Antibody Fv design against FliE from Acidaminobacter

The starting design was an antibody Fv modelled against the helices of the flagellar hook-basal body complex protein FliE. All structures and binding effects here came from structure prediction, not laboratory testing.

Target sequence: MKINPGLPLLTPLSNQATKPEAGTESFSAMLKSQLQKVEQSQIKADALTQEMMTGGKVELHEVLIATEEARLMLELTMQVRNKVMEAYKEMMNMQL

Starting design: VH: EVQLVESGGGLVKPGGSLKLSCAASGFNFGLYSMSWVRQTPEKRLEWVAMIKVLGNDTYYPDSVKGRFTISRDNAKNTLYLQMSSLRSEDTAMYYCARTSAFGSLEYWGQGTLVTVSA VL: DIQMTQSPASQSASLGESVTITCLASQTIIFWLAWYQQKPGKSPQLLIYAADLLADGVPSRFSGSGSGTKFSFKISSLQAEDFVSYYCQQSFDNLWTFGGGTKLEIK

The two are predicted to dock like this:
């Protein structure tokens, strides 16, 4: 409010993008985007590991934190993926 | 540079056993899932095992379940495939591959040949 | 098991043409599909993942599309090195399967 009072397109037009016909495509797109974020976190952890091993200004704890963050992001994303896939399979079985 | 080098292939009689190894370098091995994929003499590709990052979750198709065991040693950057009760249809080139979160096989080794023949 | 029906099994084309290869899944796999190239005597190489994402270092003449059960792989402006074999692979479930392959031949 104090910083950018002149942002005119913040709310009403954005909400029109949430129409119901995009529901399943929206979940798929979000999952795909989240998986790409997992990929980027793995790339970041690899890059930090490589920098530390070549004598760069990266300490061991920075590598361990980035590695654990990538692993946790992967595990959480896979749990979400598994639940979405199971729900999708049940929908297909109901459409006999 | 990501490198995967398979070894341990050879000629084995039906019912025999063989252990394949895959030496990994050029990436943080402990951060990635890994797979074994085989290619038959007819050039069909068949995924045969996958192991997740910590080695606790493994997955196999019915064709090899109970006969093949995938394992990893993250301290040695090495992936293994223990094969037992081998059959002639297990004859193939065996590749190890780094597996993405999308389930795509990003990098493959050069392969090691397994021949099962009387 | 999810069956992947890849077609055609072989296809002839000339340099500079475009070709399209198709994979049909026996059930929906949403976007969980990858495409691989295999040159004679070499291991497969990833070209496309998640149906339409180009792998690093892969030329832009390669593209993928589709969702659900029907997927297409297109090579625009064929070059001599493109006349090799191609495979699709689904990763929707924990039992991954490949298509039967397509051999692309120069003619």
């Amino acid at each position: 409010m104090k910083i950018n009072p002149g942002l005119p397109l913040l709310t009403p037009l954005s909400n029109q993008a949430t129409k119901p016909e995009a529901g399943t495509e929206s979940f798929s797109a979000m999952l795909k985007s989240q998986l790409q974020k997992v990929e980027q976190s793995q790339i970041k952890a690899d890059a930090l590991t490589q920098e530390m091993m070549t004598g760069g200004k990266v300490e061991l704890h920075e590598v361990l934190i980035a590695t654990e963050e990538a692993r946790l992001m992967l595990e959480l994303t896979m749990q979400v993926r598994n639940k979405v896939m199971e729900a999708y399979k049940e929908m297909m079985n109901m459409q006999l | 540079e990501v490198q995967l080098v398979e070894s341990g292939g050879g000629l084995v009689k039906p019912g025999g056993s063989l252990k394949l190894s895959c030496a990994a370098s050029g990436f943080n091995f402990g951060l990635y899932s890994m797979s074994w994929v085989r290619q038959t003499p007819e050039k069909r590709l068949e995924w045969v095992a996958m192991i997740k990052v910590l080695g606790n979750d493994t997955y196999y198709p019915d064709s090899v379940k109970g006969r093949f065991t995938i394992s990893r040693d993250n301290a040695k950057n090495t992936l293994y495939l223990q094969m037992s009760s081998l059959r002639s249809e297990d004859t193939a080139m065996y590749y190890c591959a780094r597996t993405s979160a999308f389930g795509s096989l990003e990098y493959w080794g050069q392969g090691t040949l397994v021949t099962v023949s009387a | 098991d999810i069956q992947m029906t890849q077609s055609p099994a072989s296809q002839s084309a000339s340099l500079g043409e475009s070709v399209t290869i198709t994979c049909l899944a026996s059930q929906t796999i949403i976007f969980w599909l990858a495409w691989y190239q295999q040159k004679p005597g070499k291991s497969p190489q990833l070209l496309i993942y998640a149906a339409d994402l180009l792998a690093d270092g892969v030329p832009s003449r390669f593209s993928g599309s589709g969702s659900g059960t029907k997927f297409s792989f297109k090579i625009s402006s064929l070059q001599a090195e493109d006349f090799v074999s191609y495979y699709c692979q689904q990763s929707f479930d924990n039992l991954w399967t490949f298509g039967g392959g397509t051999k692309l031949e120069i003619k």

Numbering is sequential along each chain, and residues without a heavy-chain or light-chain label belong to the target. CDR-H1 lay against Gln42, Asp46 and Thr67, and CDR-H3 against Leu35, Gln36 and Glu39. CDR-L1 covered a largely hydrophobic surface including Leu31, Leu35, Met85 and Tyr88, while CDR-L2 met Lys32 and CDR-L3 met Arg81. Each step mutated the incumbent, the best design so far.

Step 1. For this binder, heavy-chain Leu31Ile + Tyr32Ile + Leu54Gly was predicted to hinder binding. Heavy-chain Ile31 kept the backbone hydrogen bond to Gln42, and position 54 still only grazed Arg71. Heavy-chain Ile32 gave up the tyrosine's packing and hydrogen bond with Asp46, a plausible but unisolated cause.

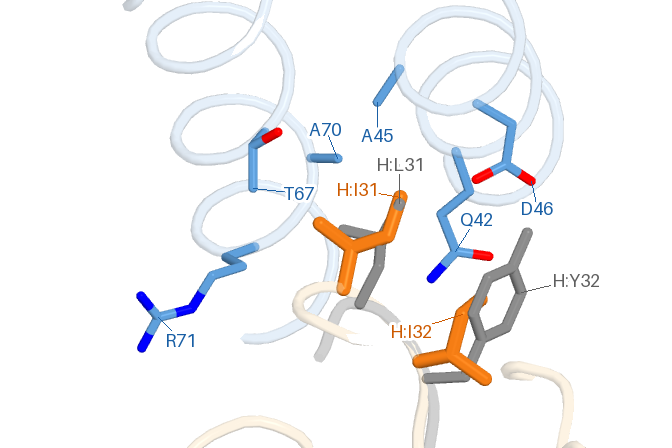
Heavy-chain Leu31Ile + Tyr32Ile near Gln42, Asp46 and Thr67, with old side chains gray, new ones orange and target residues blue. These views use one predicted model apiece and draw its polar contacts as dashes; the text follows the consensus of the predictions, so the two can differ.

Step 2. Carrying heavy-chain Arg98Tyr + Phe102His + light-chain Phe31Val, the modelled complex appeared far less stable than the incumbent. It could not be placed reliably, so the new contacts were unknown. Both phenylalanines had rested on Leu35 and its neighbours, and losing them together may have stripped away too much hydrophobic contact.

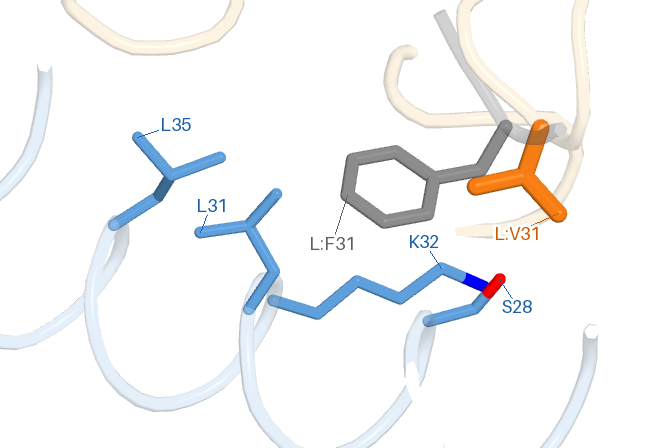
Light-chain Phe31Val with Ser28, Leu31, Lys32 and Leu35.

Step 3. With heavy-chain Asn28Tyr + light-chain Ile30Phe + Ala50Gln, predicted affinity went sharply down. Heavy-chain Tyr28 added packing on Thr49 and Thr67, light-chain Phe30 stayed on Tyr88, and light-chain Gln50 leaned on Lys32. However, light-chain Phe31 left Leu35 and light-chain Tyr49 stopped packing against Glu39, suggesting that the added bulk unsettled existing contacts.

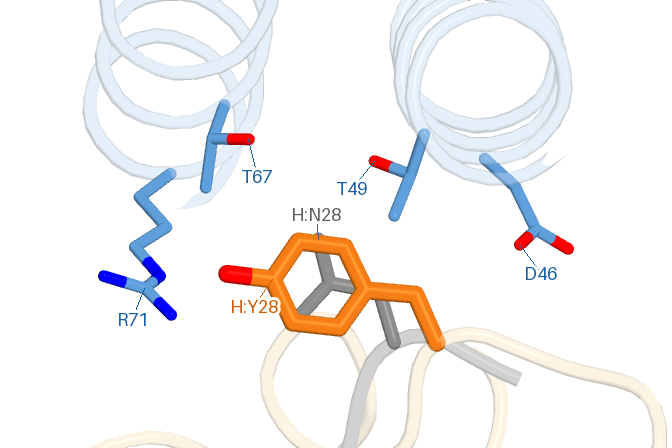
Heavy-chain Asn28Tyr with Asp46, Thr49 and Thr67.

Step 4. Light-chain Leu53Ile was predicted to be binding-neutral and was not kept. The similarly sized isoleucine lay against Lys32 and Gln36 just as leucine had.

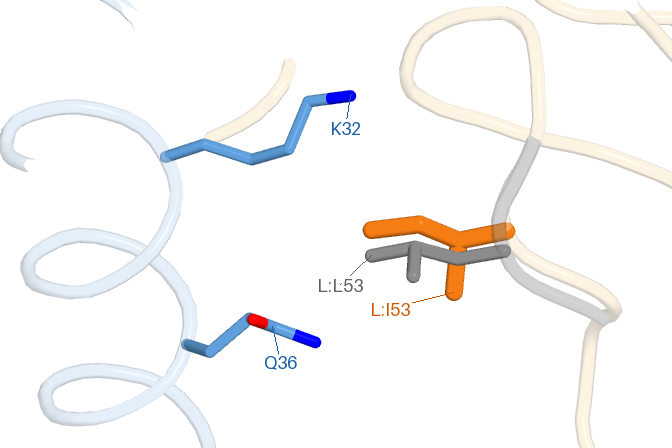
Light-chain Leu53Ile with Lys32 and Gln36.

Step 5. Carrying light-chain Thr28His, the modelled complex appeared as stable as the incumbent, which stayed. Histidine kept the packing on Tyr88 and added a hydrogen bond to it, perhaps worth little because water competes for such bonds.

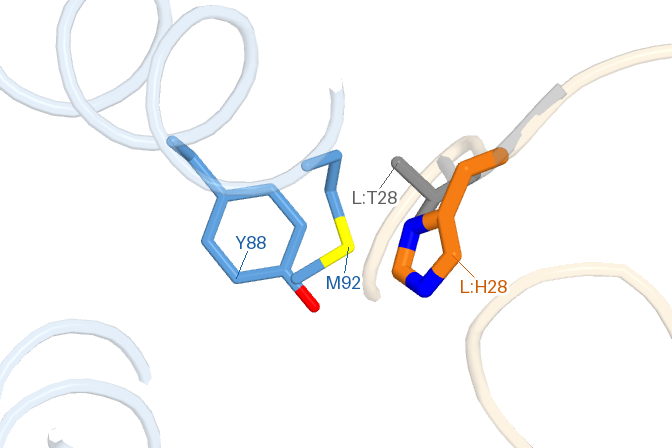
Light-chain Thr28His with Tyr88 and Met92.

Step 6. Heavy-chain Phe27Ala left predicted affinity flat and was not kept. Alanine settled against Asp46 and Thr49, where phenylalanine had only brushed Asp46, and heavy-chain Asn28 traded one hydrogen bond for new ones to Ala45, Asp46 and Thr49. Lost light-chain packing on Glu39 and Lys32 may have offset this.

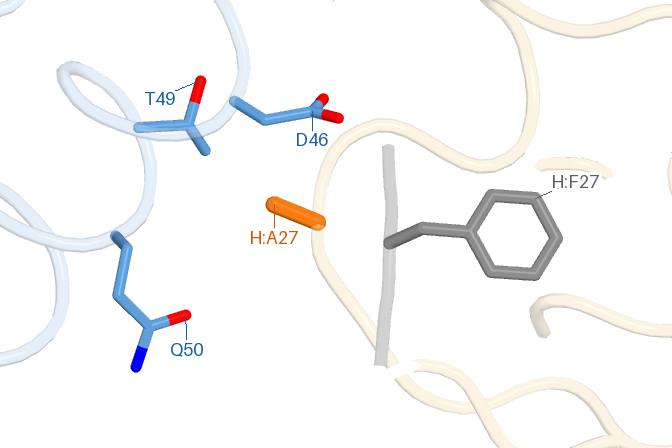
Heavy-chain Phe27Ala with Asp46, Thr49 and Gln50.

Step 7. For this binder, light-chain Ile30Met was predicted to help binding, and it became the incumbent. Isoleucine had packed against Tyr88 alone, whereas methionine also reached Ser28 and Met85. Its long, flexible side chain probably fitted this surface better than a branched one.

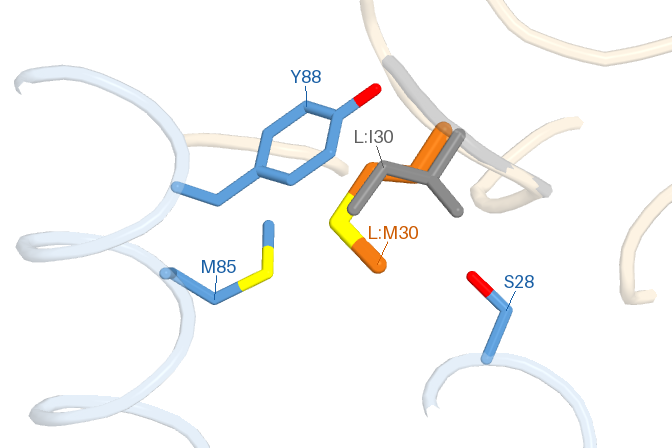
Light-chain Ile30Met with Ser28, Met85 and Tyr88.

Step 8. Carrying heavy-chain Val53Tyr + Ala101Tyr + light-chain Phe92Trp, the modelled complex appeared less stable than the incumbent. Both tyrosines turned glancing contacts into packing on Leu74, and heavy-chain Tyr101 also met Gln42 and Met78. Light-chain Trp92 kept Met85 and Tyr88 but lost Lys89. Crowding was possible, though the contacts did not clearly explain the drop.

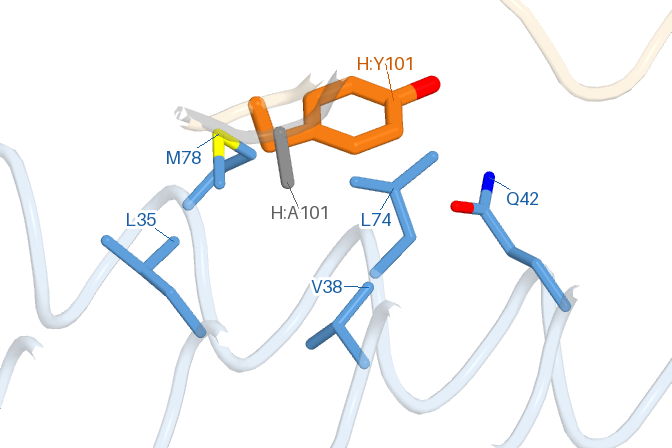
Heavy-chain Ala101Tyr with Gln42, Leu74 and Met78.

Step 9. With heavy-chain Leu31Ala + Tyr32Phe + Ala101Val, predicted affinity stayed flat, and the incumbent remained. Heavy-chain Ala31 lost the Gln42 hydrogen bond and Thr67 packing, while heavy-chain Val101 gained packing on Leu35. Heavy-chain Phe32 still rested on Asp46 without a hydrogen bond. Beside step 1, this hinted that the ring mattered more than the hydroxyl, although the valine could have compensated.

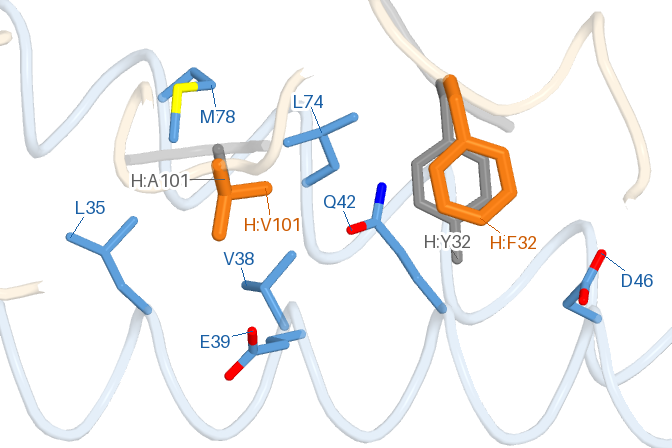
Heavy-chain Ala101Val + Tyr32Phe with Leu35, Gln42 and Asp46.

Step 10. Light-chain Met30Gln + Asp52Glu + Phe92Leu was predicted to hinder binding severely. The Fv adopted a different pose, in which light-chain Gln30 merely grazed Met78, light-chain Glu52 paired with Arg81 instead of Lys32, and light-chain Leu92 had no consistent contact. Positions 30 and 92 had both covered Met85 and Tyr88, so the original pose may have lost an anchor.

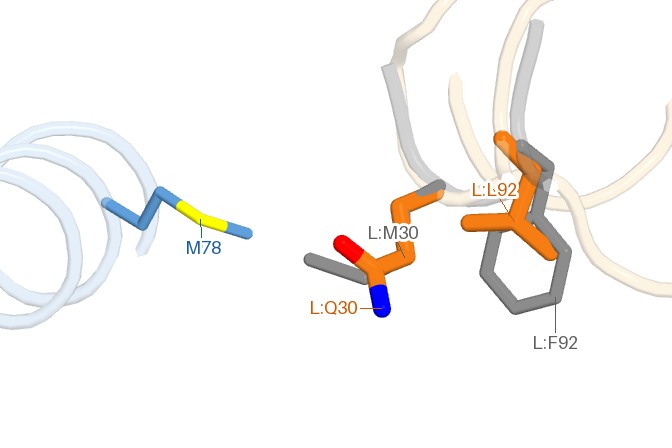
Light-chain Met30Gln + Phe92Leu with Met78, the old binder laid onto the new pose.

Step 11. Carrying light-chain Asp52Tyr, the modelled complex appeared far less stable than the incumbent. Packing on Lys32 replaced the salt bridge, and light-chain Ala50 lost its backbone hydrogen bond to the same lysine. This single mutation suggested that a neutral ring could not substitute for a well-placed negative charge.

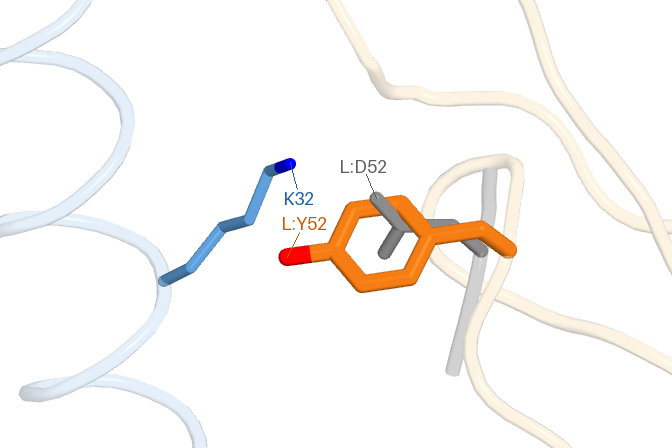
Light-chain Asp52Tyr with Lys32.

Step 12. Heavy-chain Phe102Leu sent predicted affinity down. Leucine held on to Leu35 but not Gln36 or Glu39, and light-chain Tyr49 lost both its hydrogen bond and its packing with Glu39. The broad phenyl ring apparently spanned this stretch of helix better.

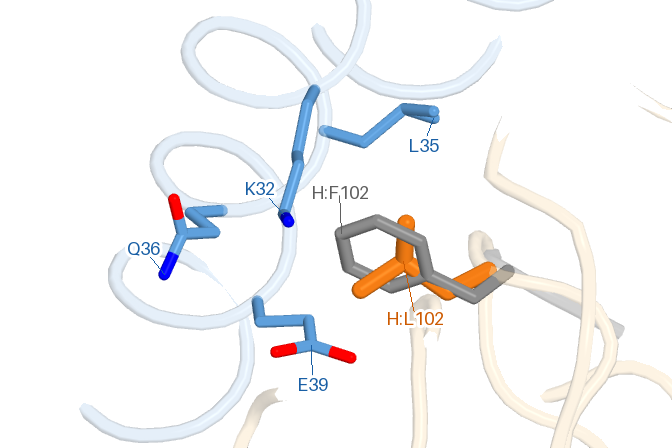
Heavy-chain Phe102Leu with Leu35, Gln36 and Glu39.

Step 13. For this binder, heavy-chain Gly26Ile was predicted to be binding-neutral and was not kept. Both residues only skimmed Gln50, so the added side chain probably had little to bury against.

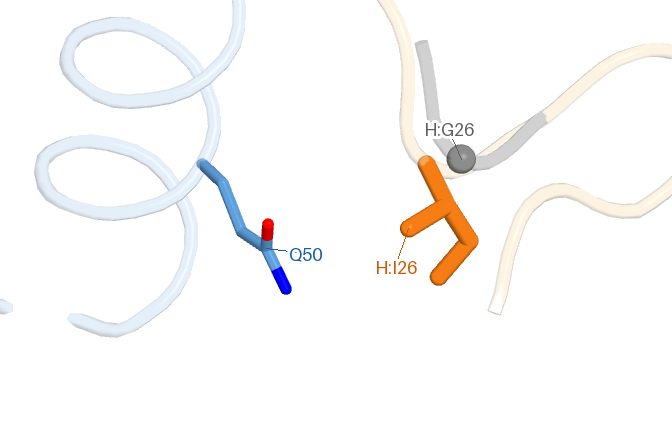
Heavy-chain Gly26Ile with Gln50.

Step 14. Carrying heavy-chain Asn28Ile + light-chain Leu53Trp + Asp93Glu, the modelled complex appeared more stable than the incumbent and replaced it. Heavy-chain Ile28 kept the backbone hydrogen bond to Asp46 and exchanged the one to Thr67 for packing on Ala45, Asp46, Thr49 and Thr67. Light-chain Trp53 remained on Lys32 and Gln36. Light-chain Glu93, longer than the unengaged aspartate, formed a salt bridge with Lys89 and a backbone hydrogen bond to Arg81. Any of the three could have contributed.

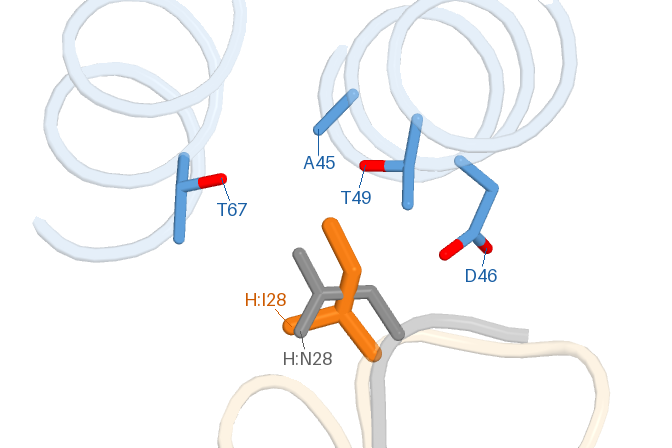
Heavy-chain Asn28Ile with Ala45, Asp46, Thr49 and Thr67.

Step 15. With heavy-chain Thr99Val, predicted affinity was flat, and the incumbent stayed. Neither residue consistently touched the target. Packing on Leu74, Leu31 and Tyr88 slipped elsewhere without evident cost.

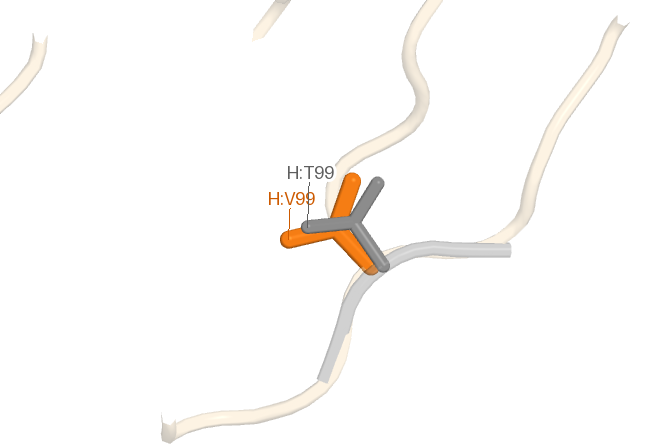
Heavy-chain Thr99Val, with no target residue close enough to draw.

Step 16. Light-chain Trp32Ala was predicted to help binding and became the incumbent. Tryptophan had packed against Leu31, Leu35, Arg81 and Met85, while alanine only grazed Met85. However, light-chain Met30 gained packing on Leu31 and Met85, light-chain Thr28 reached Lys89, and heavy-chain Lys52 no longer sat near the like-charged Arg81. Removing the bulky ring may have let the loop settle more closely.

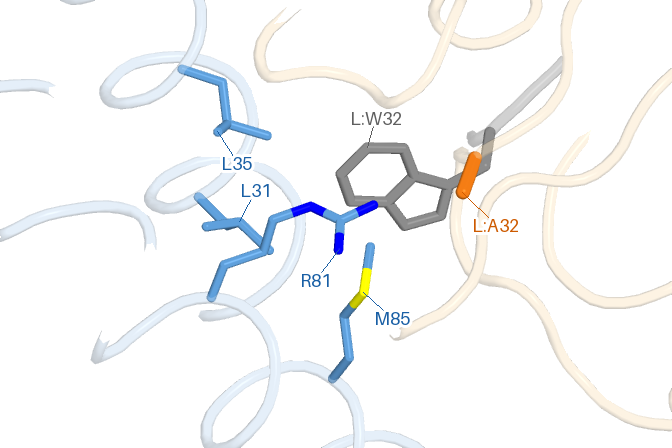
Light-chain Trp32Ala with Leu31, Leu35, Arg81 and Met85.

Step 17. Carrying heavy-chain Ala101Leu + light-chain Tyr49Gly + Asn94Arg, the modelled complex appeared far less stable than the incumbent. Heavy-chain Leu101 added packing on Leu35 and Leu74 but lost the backbone hydrogen bond to Arg81. Light-chain Gly49, in the framework, gave up Glu39, and light-chain Arg94 gave up the hydrogen bond to Asn82. These polar losses probably outweighed the new packing.

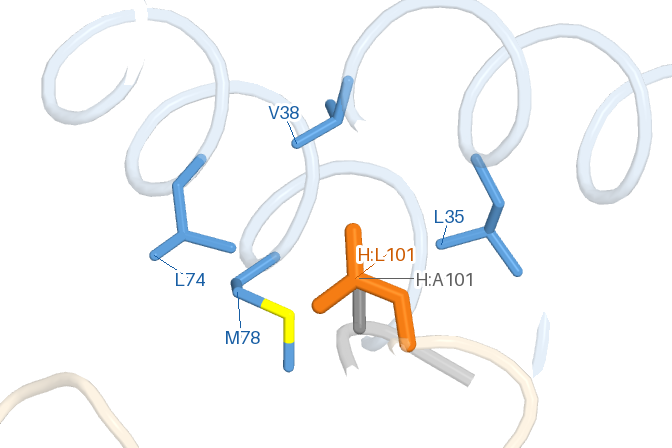
Heavy-chain Ala101Leu with Leu35, Val38 and Leu74.

Step 18. With light-chain Ser91Arg, predicted affinity went down. A backbone hydrogen bond to Arg81 gave way to a positive charge beside it, and light-chain Tyr49 lost its hydrogen bond to Glu39. Repulsion likely contributed, despite a regained salt bridge between light-chain Glu93 and Lys89.

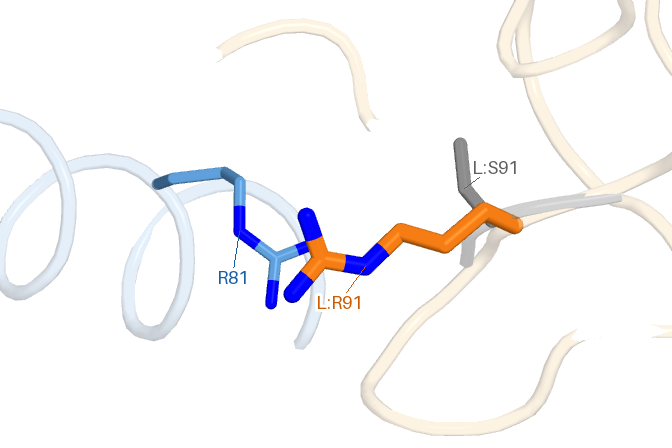
Light-chain Ser91Arg with Arg81.

The best design overall came from step 16 and carried heavy-chain Asn28Ile + light-chain Ile30Met + Trp32Ala + Leu53Trp + Asp93Glu. It was predicted to bind far better than the start, with a confidently modelled interface.

Final design: VH: EVQLVESGGGLVKPGGSLKLSCAASGFIFGLYSMSWVRQTPEKRLEWVAMIKVLGNDTYYPDSVKGRFTISRDNAKNTLYLQMSSLRSEDTAMYYCARTSAFGSLEYWGQGTLVTVSA VL: DIQMTQSPASQSASLGESVTITCLASQTIMFALAWYQQKPGKSPQLLIYAADWLADGVPSRFSGSGSGTKFSFKISSLQAEDFVSYYCQQSFENLWTFGGGTKLEIK

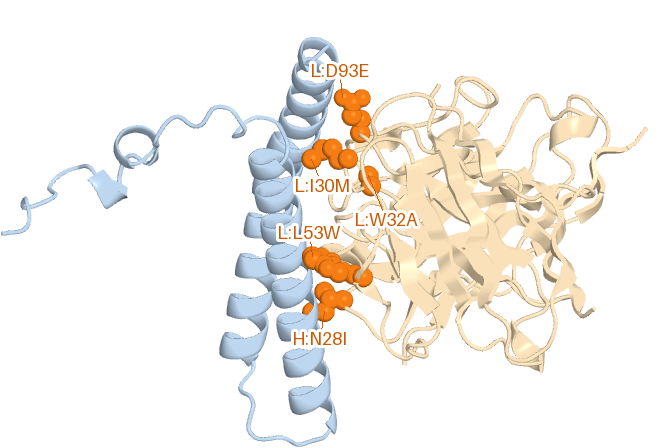
The final complex, with the target pale blue, the binder pale orange and side chains that differ from the start as orange spheres.

The predictions favored hydrophobic cover for Leu31, Leu35, Met85 and Tyr88: a flexible methionine at light-chain 30, a small residue at light-chain 32, and a phenyl ring at heavy-chain 102. Phenylalanines at light-chain 31 and 92 shared that surface, though neither was changed alone. Around Asp46, an isoleucine at heavy-chain 28 and an aromatic at heavy-chain 32 appeared suitable, on evidence from combined mutations.

Among polar contacts, the predictions most clearly favored light-chain Asp52 against Lys32. The best design also kept light-chain Tyr49 on Glu39, light-chain Asn94 on Asn82, and backbone hydrogen bonds to Arg81 from heavy-chain Ala101 and light-chain Ser91 and Glu93. They argued against removing the Lys32 salt bridge, placing positive charge beside Arg81, or adding bulk at the expense of established contacts.